# Shaping a minibinder for an AhpD family alkylhydroperoxidase

A lone phenylalanine stands out in a mostly helical site on the target, an AhpD family alkylhydroperoxidase from Saccharothrix.

Target sequence: MRMNLAKVAPEVYQPLLQLESYAQQHVDPALAHLIKVRASILNGCAYCVDIHTAESIKAGEHVQRLFALSVWRESKFFTDTERVVLEFTDAVTRLGEHGVPDEVWEKVAATFEEQQVAGLLAQIISINAFNRIGVTMDSATQSRLR

Starting minibinder, 69 residues: MTVEEKLEVILVMANKYADDPRKAALEVVKIMSEAGVSKKSIEYALSLLKYVQGGRYDIDEVFDEYESQ

Co-folded model of the target and the binder:
Amino acid sequence: MRMNLAKVAPEVYQPLLQLESYAQQHVDPALAHLIKVRASILNGCAYCVDIHTAESIKAGEHVQRLFALSVWRESKFFTDTERVVLEFTDAVTRLGEHGVPDEVWEKVAATFEEQQVAGLLAQIISINAFNRIGVTMDSATQSRLR
Amino acid sequence: MTVEEKLEVILVMANKYADDPRKAALEVVKIMSEAGVSKKSIEYALSLLKYVQGGRYDIDEVFDEYESQ
Repeated sequence: MRMNLAKVAPEVYQPLLQLESYAQQHVDPALAHLIKVRASILNGCAYCVDIHTAESIKAGEHVQRLFALSVWRESKFFTDTERVVLEFTDAVTRLGEHGVPDEVWEKVAATFEEQQVAGLLAQIISINAFNRIGVTMDSATQSRLR
Repeated sequence: MTVEEKLEVILVMANKYADDPRKAALEVVKIMSEAGVSKKSIEYALSLLKYVQGGRYDIDEVFDEYESQ
């Protein structure tokens, strides 16, 4: 690990943990796990993939669905609602020149109430923030197989 | 124990035991258990602790160690 941010400046985590706590209260746990694992794959955070796949499996998730997150568009393992969430996760995580496409937004807004959308966005932002810390600080050195 | 109080415990223990993640986890379990926090809520707190400082400990093993005392 490059630098122990929790030792140097623990207060950086305070607003991030408040955001994560908001997401936990407003997002169905199974959906939250899909968001966390998918975003962690996209951002190349090996430590985040390790801890979130382990947590998801402990909560009863099928390991094949976790493998399929890398190819969720071609996979048949996800419901229409889950696919809307995964597409939104991809769009918000991979912000490009055109932001979040209107068609992605329209599906989200048609599927979820505004309070639910706020929760999904909070979860995506939260995991992306932790992914950036994990990759920057090289937290993968703390992962192990069991 | 409020959400804010739980987050404060996590941050304080992560800082105090920055070089000993397993010890930080045991202290979080102790403080929250003595405050009457449910096991499910403490497990979530330990997952947040892993976000902050990492660690190579198994959450179930931390609970087993605490309960064996």

All structures and binding outcomes here are computed estimates, and none has been measured. Each candidate is made from the running best, initially the starting design, and compared with it.

## L11P

What does L11P do to the binder's affinity?

Prediction: Lowers it. In binder helix 1, L11 rests against target Y13, Q14 and L17. Proline probably sacrifices this packing and distorts the helix, though the candidate cannot be reliably placed on the target.

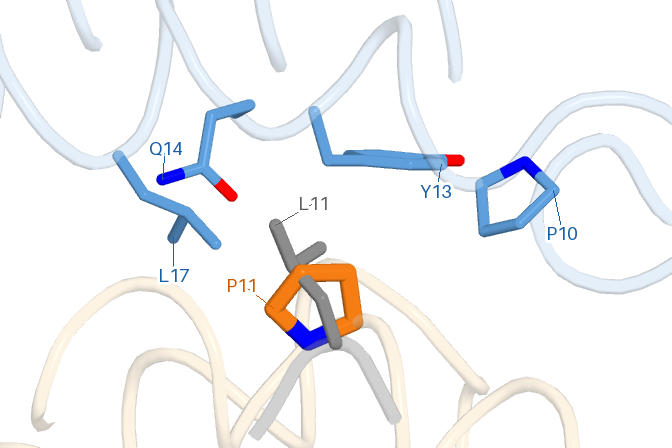
L11P beside target Y13, Q14 and L17, with the old side chain gray, the new one orange and target residues blue. The close-ups each come from a single predicted structure, whose polar contacts are dashed; the text goes by what most predictions agree on, which may be fewer bonds.

## R56M

Is the R56M candidate going to bind worse?

Prediction: No, better. This loop arginine touches target Q142, while methionine reaches S143 as well. An uncharged, flexible chain may settle more easily against that target loop. R56M is carried forward.

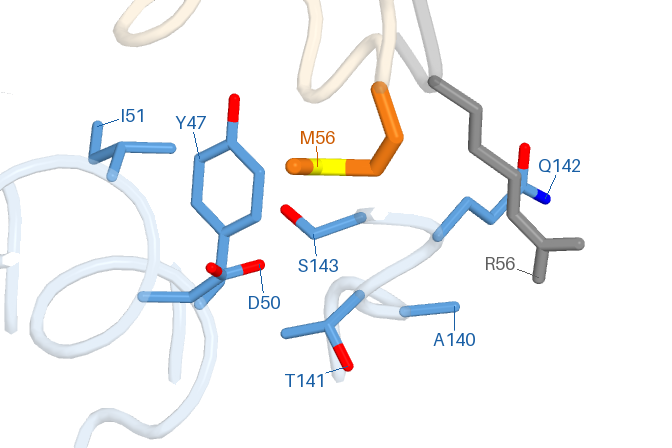
R56M beside target Q142 and S143.

## L48N

Is L48N affinity-enhancing, affinity-reducing or affinity-neutral?

Prediction: Affinity-reducing. Binder L48, in helix 3, lies against target L17 and E20. Asparagine keeps only L17, and a hydrogen bond gained by binder S47 accompanies losses at N15 and Y51. A short polar group probably covers this patch poorly.

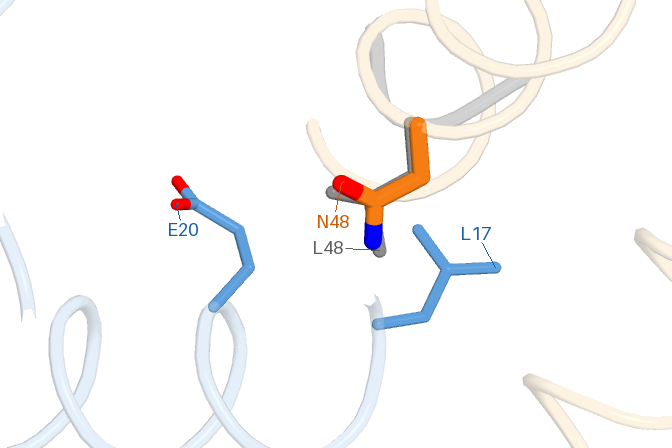
L48N beside target L17 and E20.

## L48W

What does L48W do to affinity?

Prediction: Lowers it. Tryptophan retains target L17 and trades E20 for S21 and a hydrogen bond to Q24. Binder L11, N15 and Y44 each lose an interaction, suggesting that the bulky ring disturbs the surrounding fit.

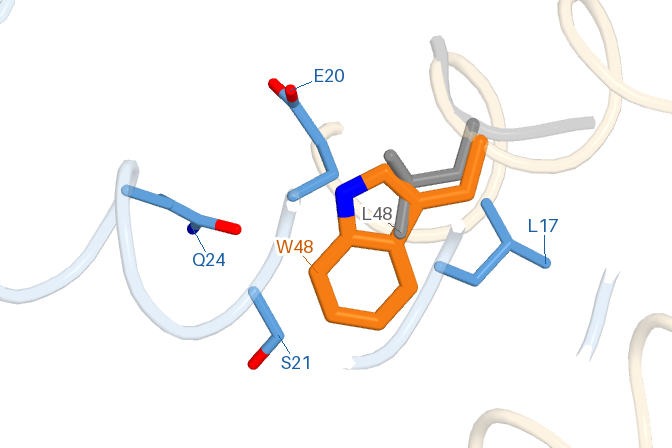
L48W beside target L17, E20, S21 and Q24.

## G54L

Will the G54L candidate bind worse?

Prediction: No, about equally. The loop glycine only grazes target Y47, whereas leucine meets target M1, Y47 and S139. Added contact alone does not guarantee a gain, and glycine stays.

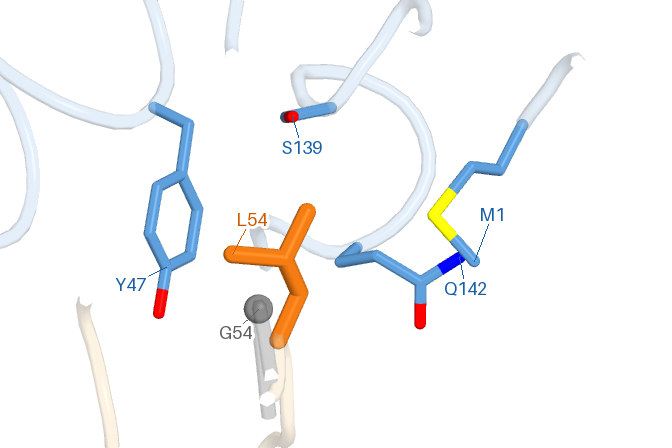
G54L beside target M1, Y47 and S139.

## D60E

Does D60E count as enhancing, reducing or neutral for affinity?

Prediction: Neutral. In binder helix 4, D60 forms a salt bridge with target K58, which the longer glutamate hardly touches. That bridge seems to contribute little.

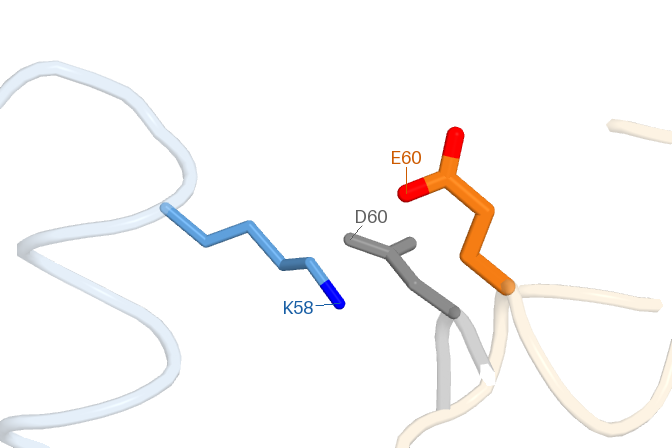
D60E beside target K58.

## N15R

What does N15R do to affinity?

Prediction: Nothing meaningful. Binder N15, in helix 1, hydrogen-bonds to the backbone of target A6 and K7 and leans on P10. Arginine keeps the K7 and P10 interactions, which may be enough.

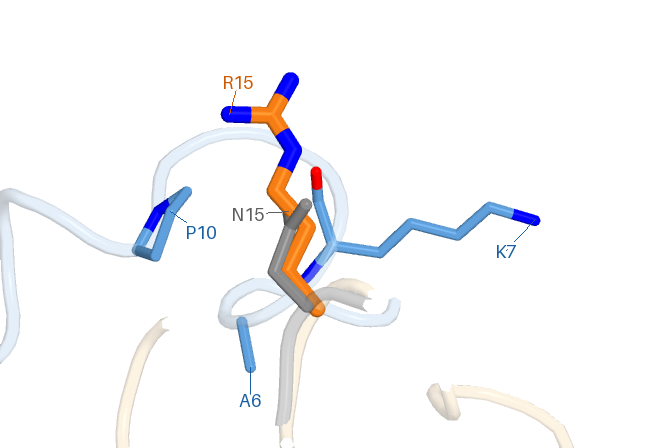
N15R beside target A6, K7 and P10.

## E61K

Is the E61K candidate going to bind worse?

Prediction: No, about equally. Reversing this helix 4 charge removes a salt bridge to target R144 and leaves lysine without a lasting partner. Water competes for such charges, which could explain why the pair is dispensable.

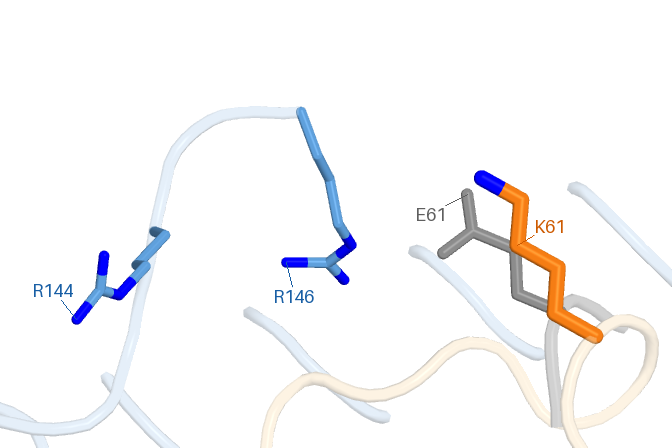
E61K beside target R144 and R146.

## E8Q

Is E8Q affinity-enhancing, affinity-reducing or affinity-neutral?

Prediction: Affinity-neutral. Glutamate and glutamine both merely brush target Q14 from helix 1, so the charge appears unimportant here.

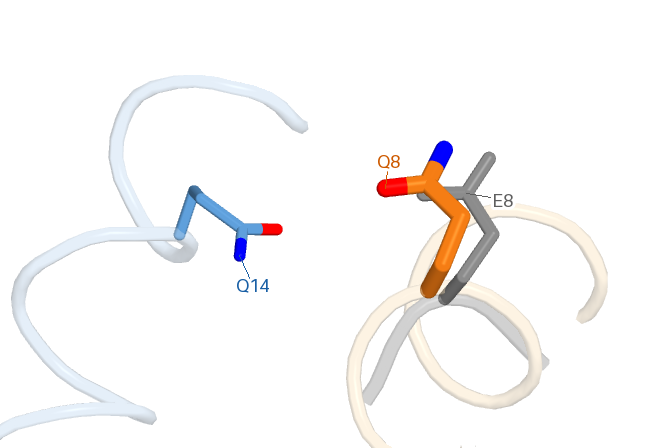
E8Q beside target Q14.

## K50Y

What does K50Y do to affinity?

Prediction: Lowers it. The helix 3 backbone keeps its hydrogen bond to target Y47, and the ring adds packing against target Y47 and I51. Binder Y44 gains a bond to target E20, but binder Y51 loses its hold on target E20 and K36. The ring may displace its neighbour.

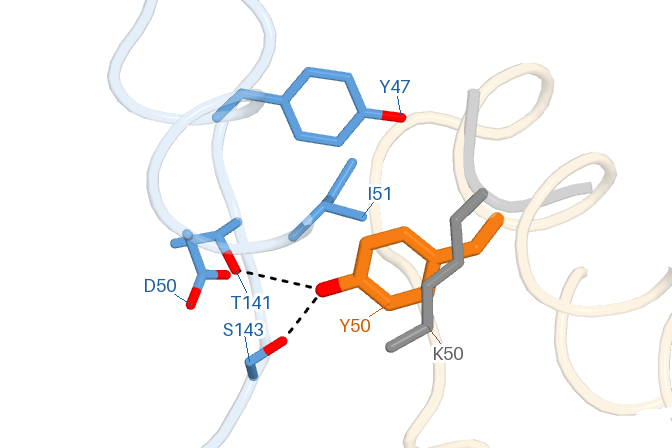
K50Y beside target Y47 and I51.

## M56Y

Will the M56Y candidate bind worse?

Prediction: No, about equally. Contact shifts from target Q142 and S143 to S143 and R144. This loop position seems to accept either large uncharged residue, and methionine stays.

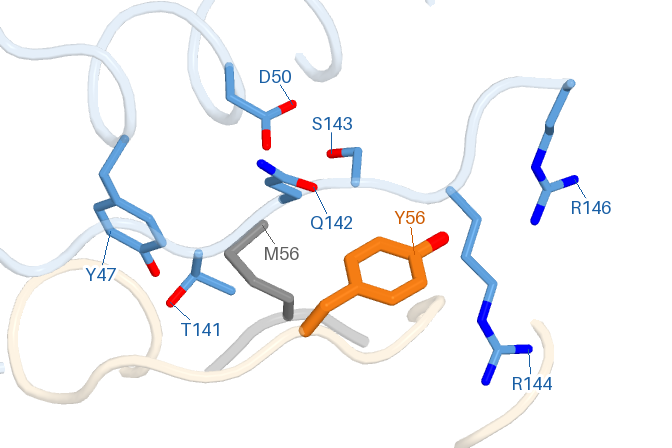
M56Y beside target Q142, S143 and R144.

## Y51W

Does Y51W enhance affinity, reduce it or leave it alone?

Prediction: Leaves it about the same. From helix 3, binder Y51 contacts target E20, I51, H52 and the phenylalanine, F130, and hydrogen-bonds to K36. Tryptophan gives up that bond and target I51 but presses against K36 and I127, apparently an even trade.

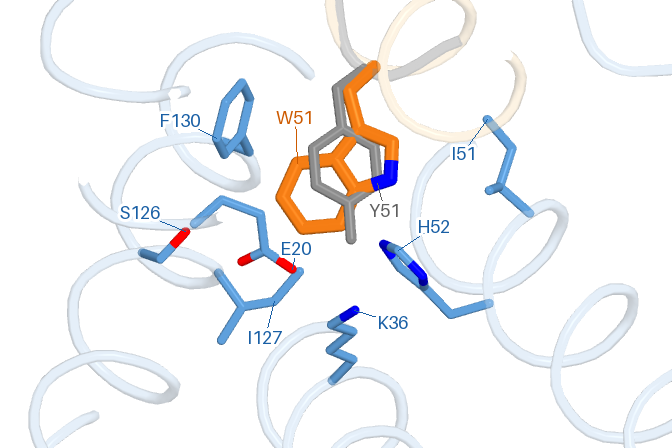
Y51W beside target K36, H52, I127 and F130.

## L7I

What does L7I do to affinity?

Prediction: Raises it. Both isomers sit against target L17 and Q18 from helix 1, and binder D19 loses its salt bridge to target K7. The contacts do not explain the gain. L7I joins R56M in the running best.

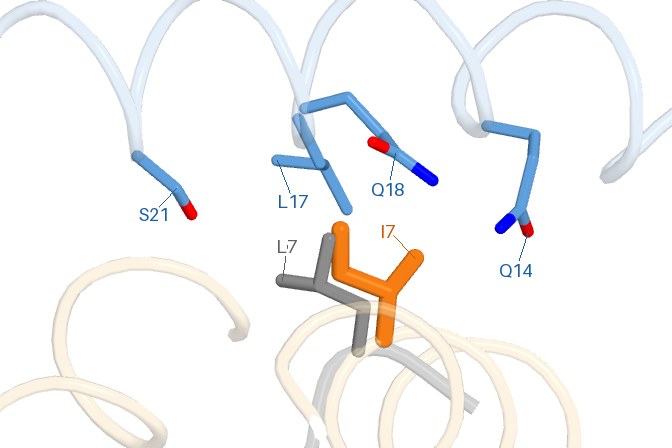
L7I beside target L17 and Q18.

## I7V

Is the I7V candidate going to bind worse?

Prediction: Yes, worse. Valine keeps target L17 but touches Q14 in place of Q18. It branches like isoleucine and is one carbon shorter, so reach probably matters.

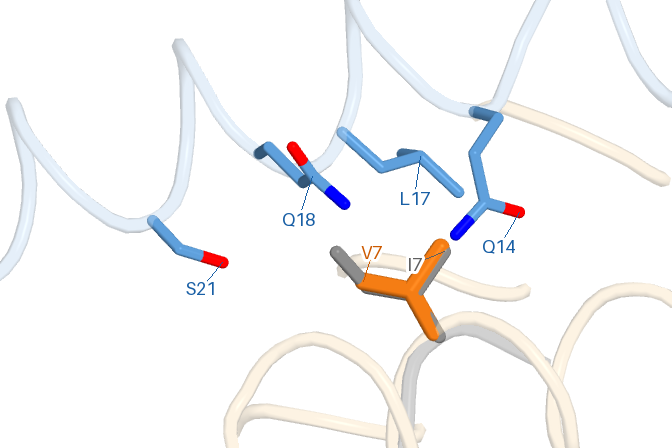
I7V beside target Q14, L17 and Q18.

## E4Y

Is E4Y affinity-enhancing, affinity-reducing or affinity-neutral?

Prediction: Affinity-neutral. Early in helix 1, glutamate skims target Q18, while tyrosine lies against Q14. Binder E8 and Y44 also gain contacts, perhaps too peripheral to matter.

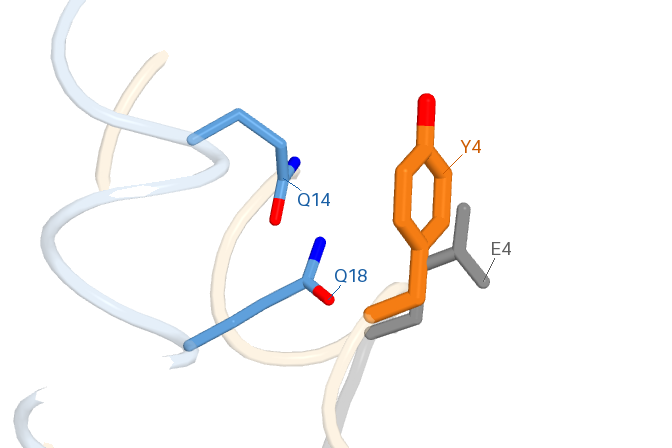
E4Y beside target Q14 and Q18.

## I10K

What does I10K do to affinity?

Prediction: Lowers it sharply. Binder I10, in helix 1, scarcely reaches target L17, while lysine contacts it more fully. Binder E43 and Y44 gain interactions as N15, Y51 and M56 lose some. A charge in hydrophobic surroundings may unsettle the binder's helices or their seating on the target.

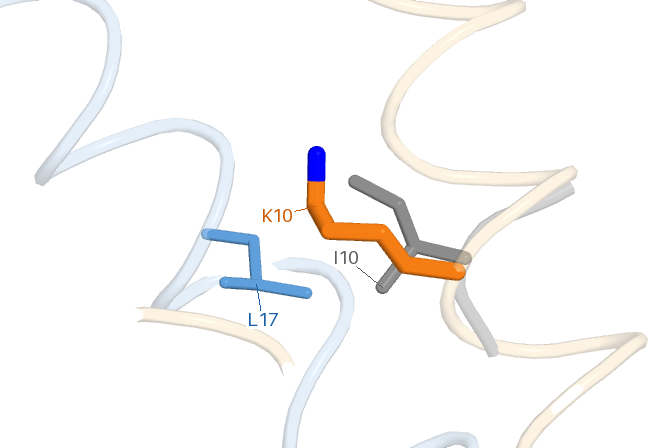
I10K beside target L17.

## Y51M

Will the Y51M candidate bind worse?

Prediction: No, far better. Methionine stays against target H52 and F130, giving up the E20 contact and hydrogen bonds to K36 and H52. Meanwhile binder N15, A18 and D19 gain interactions with target P10, N4 and K7, respectively. A slim hydrophobic chain may let the binder seat better than either aromatic does. Y51M is carried forward.

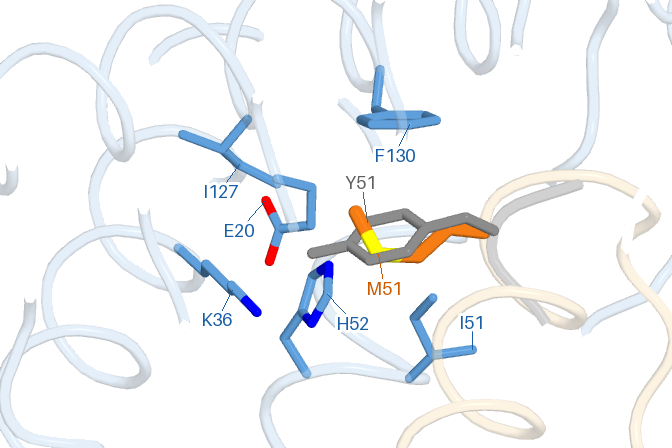
Y51M beside target K36, H52 and F130.

## Y44F

Does Y44F count as enhancing, reducing or neutral for affinity?

Prediction: Neutral. Binder Y44, in helix 3, touches target Q24 and hydrogen-bonds to the backbone of E20. Phenylalanine loses that bond but covers target E20, S21 and Q24, so the ring seems sufficient.

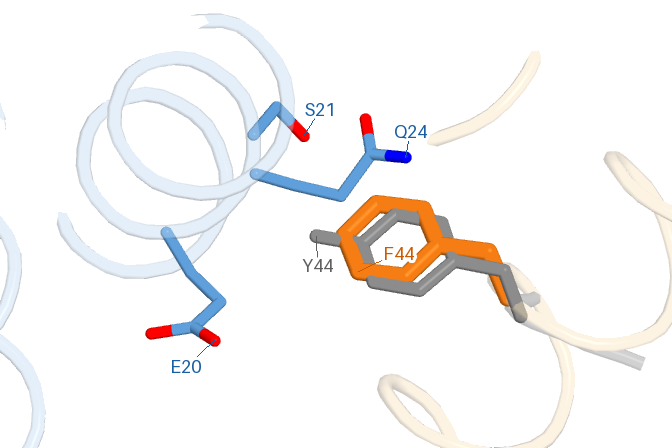
Y44F beside target E20, S21 and Q24.

## K50M

What does K50M do to affinity?

Prediction: Raises it. The backbone bond to target Y47 persists, while binder S47 gains packing and a hydrogen bond with target E55, and binder M51 reaches target C48. Uncharged and slimmer than tyrosine, methionine may help its neighbours settle. K50M is kept.

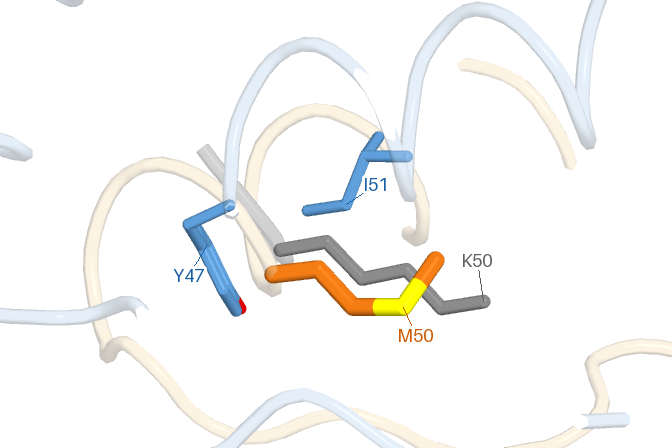
K50M beside target Y47 and I51.

## The overall best

The best design is L7I+K50M+Y51M+R56M. It is predicted to bind far better than the start, with a confidently modelled interface.

Final sequence: MTVEEKIEVILVMANKYADDPRKAALEVVKIMSEAGVSKKSIEYALSLLMMVQGGMYDIDEVFDEYESQ

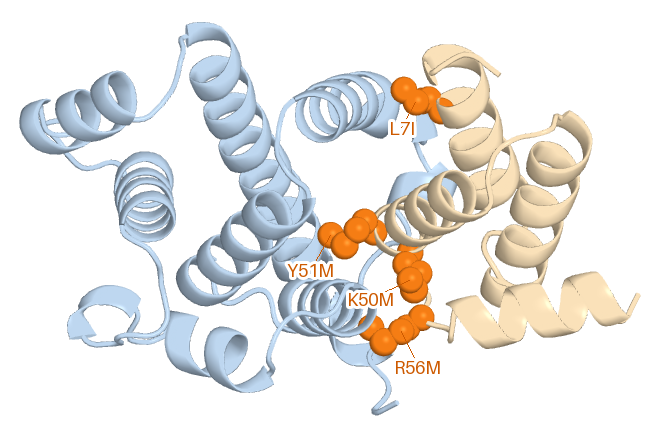
The final complex, with the target pale blue, the binder pale orange and the L7I+K50M+Y51M+R56M side chains as orange spheres.

## What this target wants from a binder

The predictions favor a hydrophobic face around target Y13 and L17, supplied by binder I7, L11, L48 and V52. Shape matters here: isoleucine does better than leucine or valine at position 7, and leucine better than asparagine or tryptophan at 48.

They also favor methionine at binder 51, against target C48, I51, H52 and F130, and next door at binder 50. Binder 56 suits a large uncharged side chain, methionine or tyrosine, near target S143.

Binder N15, A18, D19, Y44, S47 and D60 add polar links, although individual hydrogen bonds and salt bridges often appear dispensable. In the binder, the predictions argue against proline at 11, tyrosine at 50 and, most strongly, lysine at 10.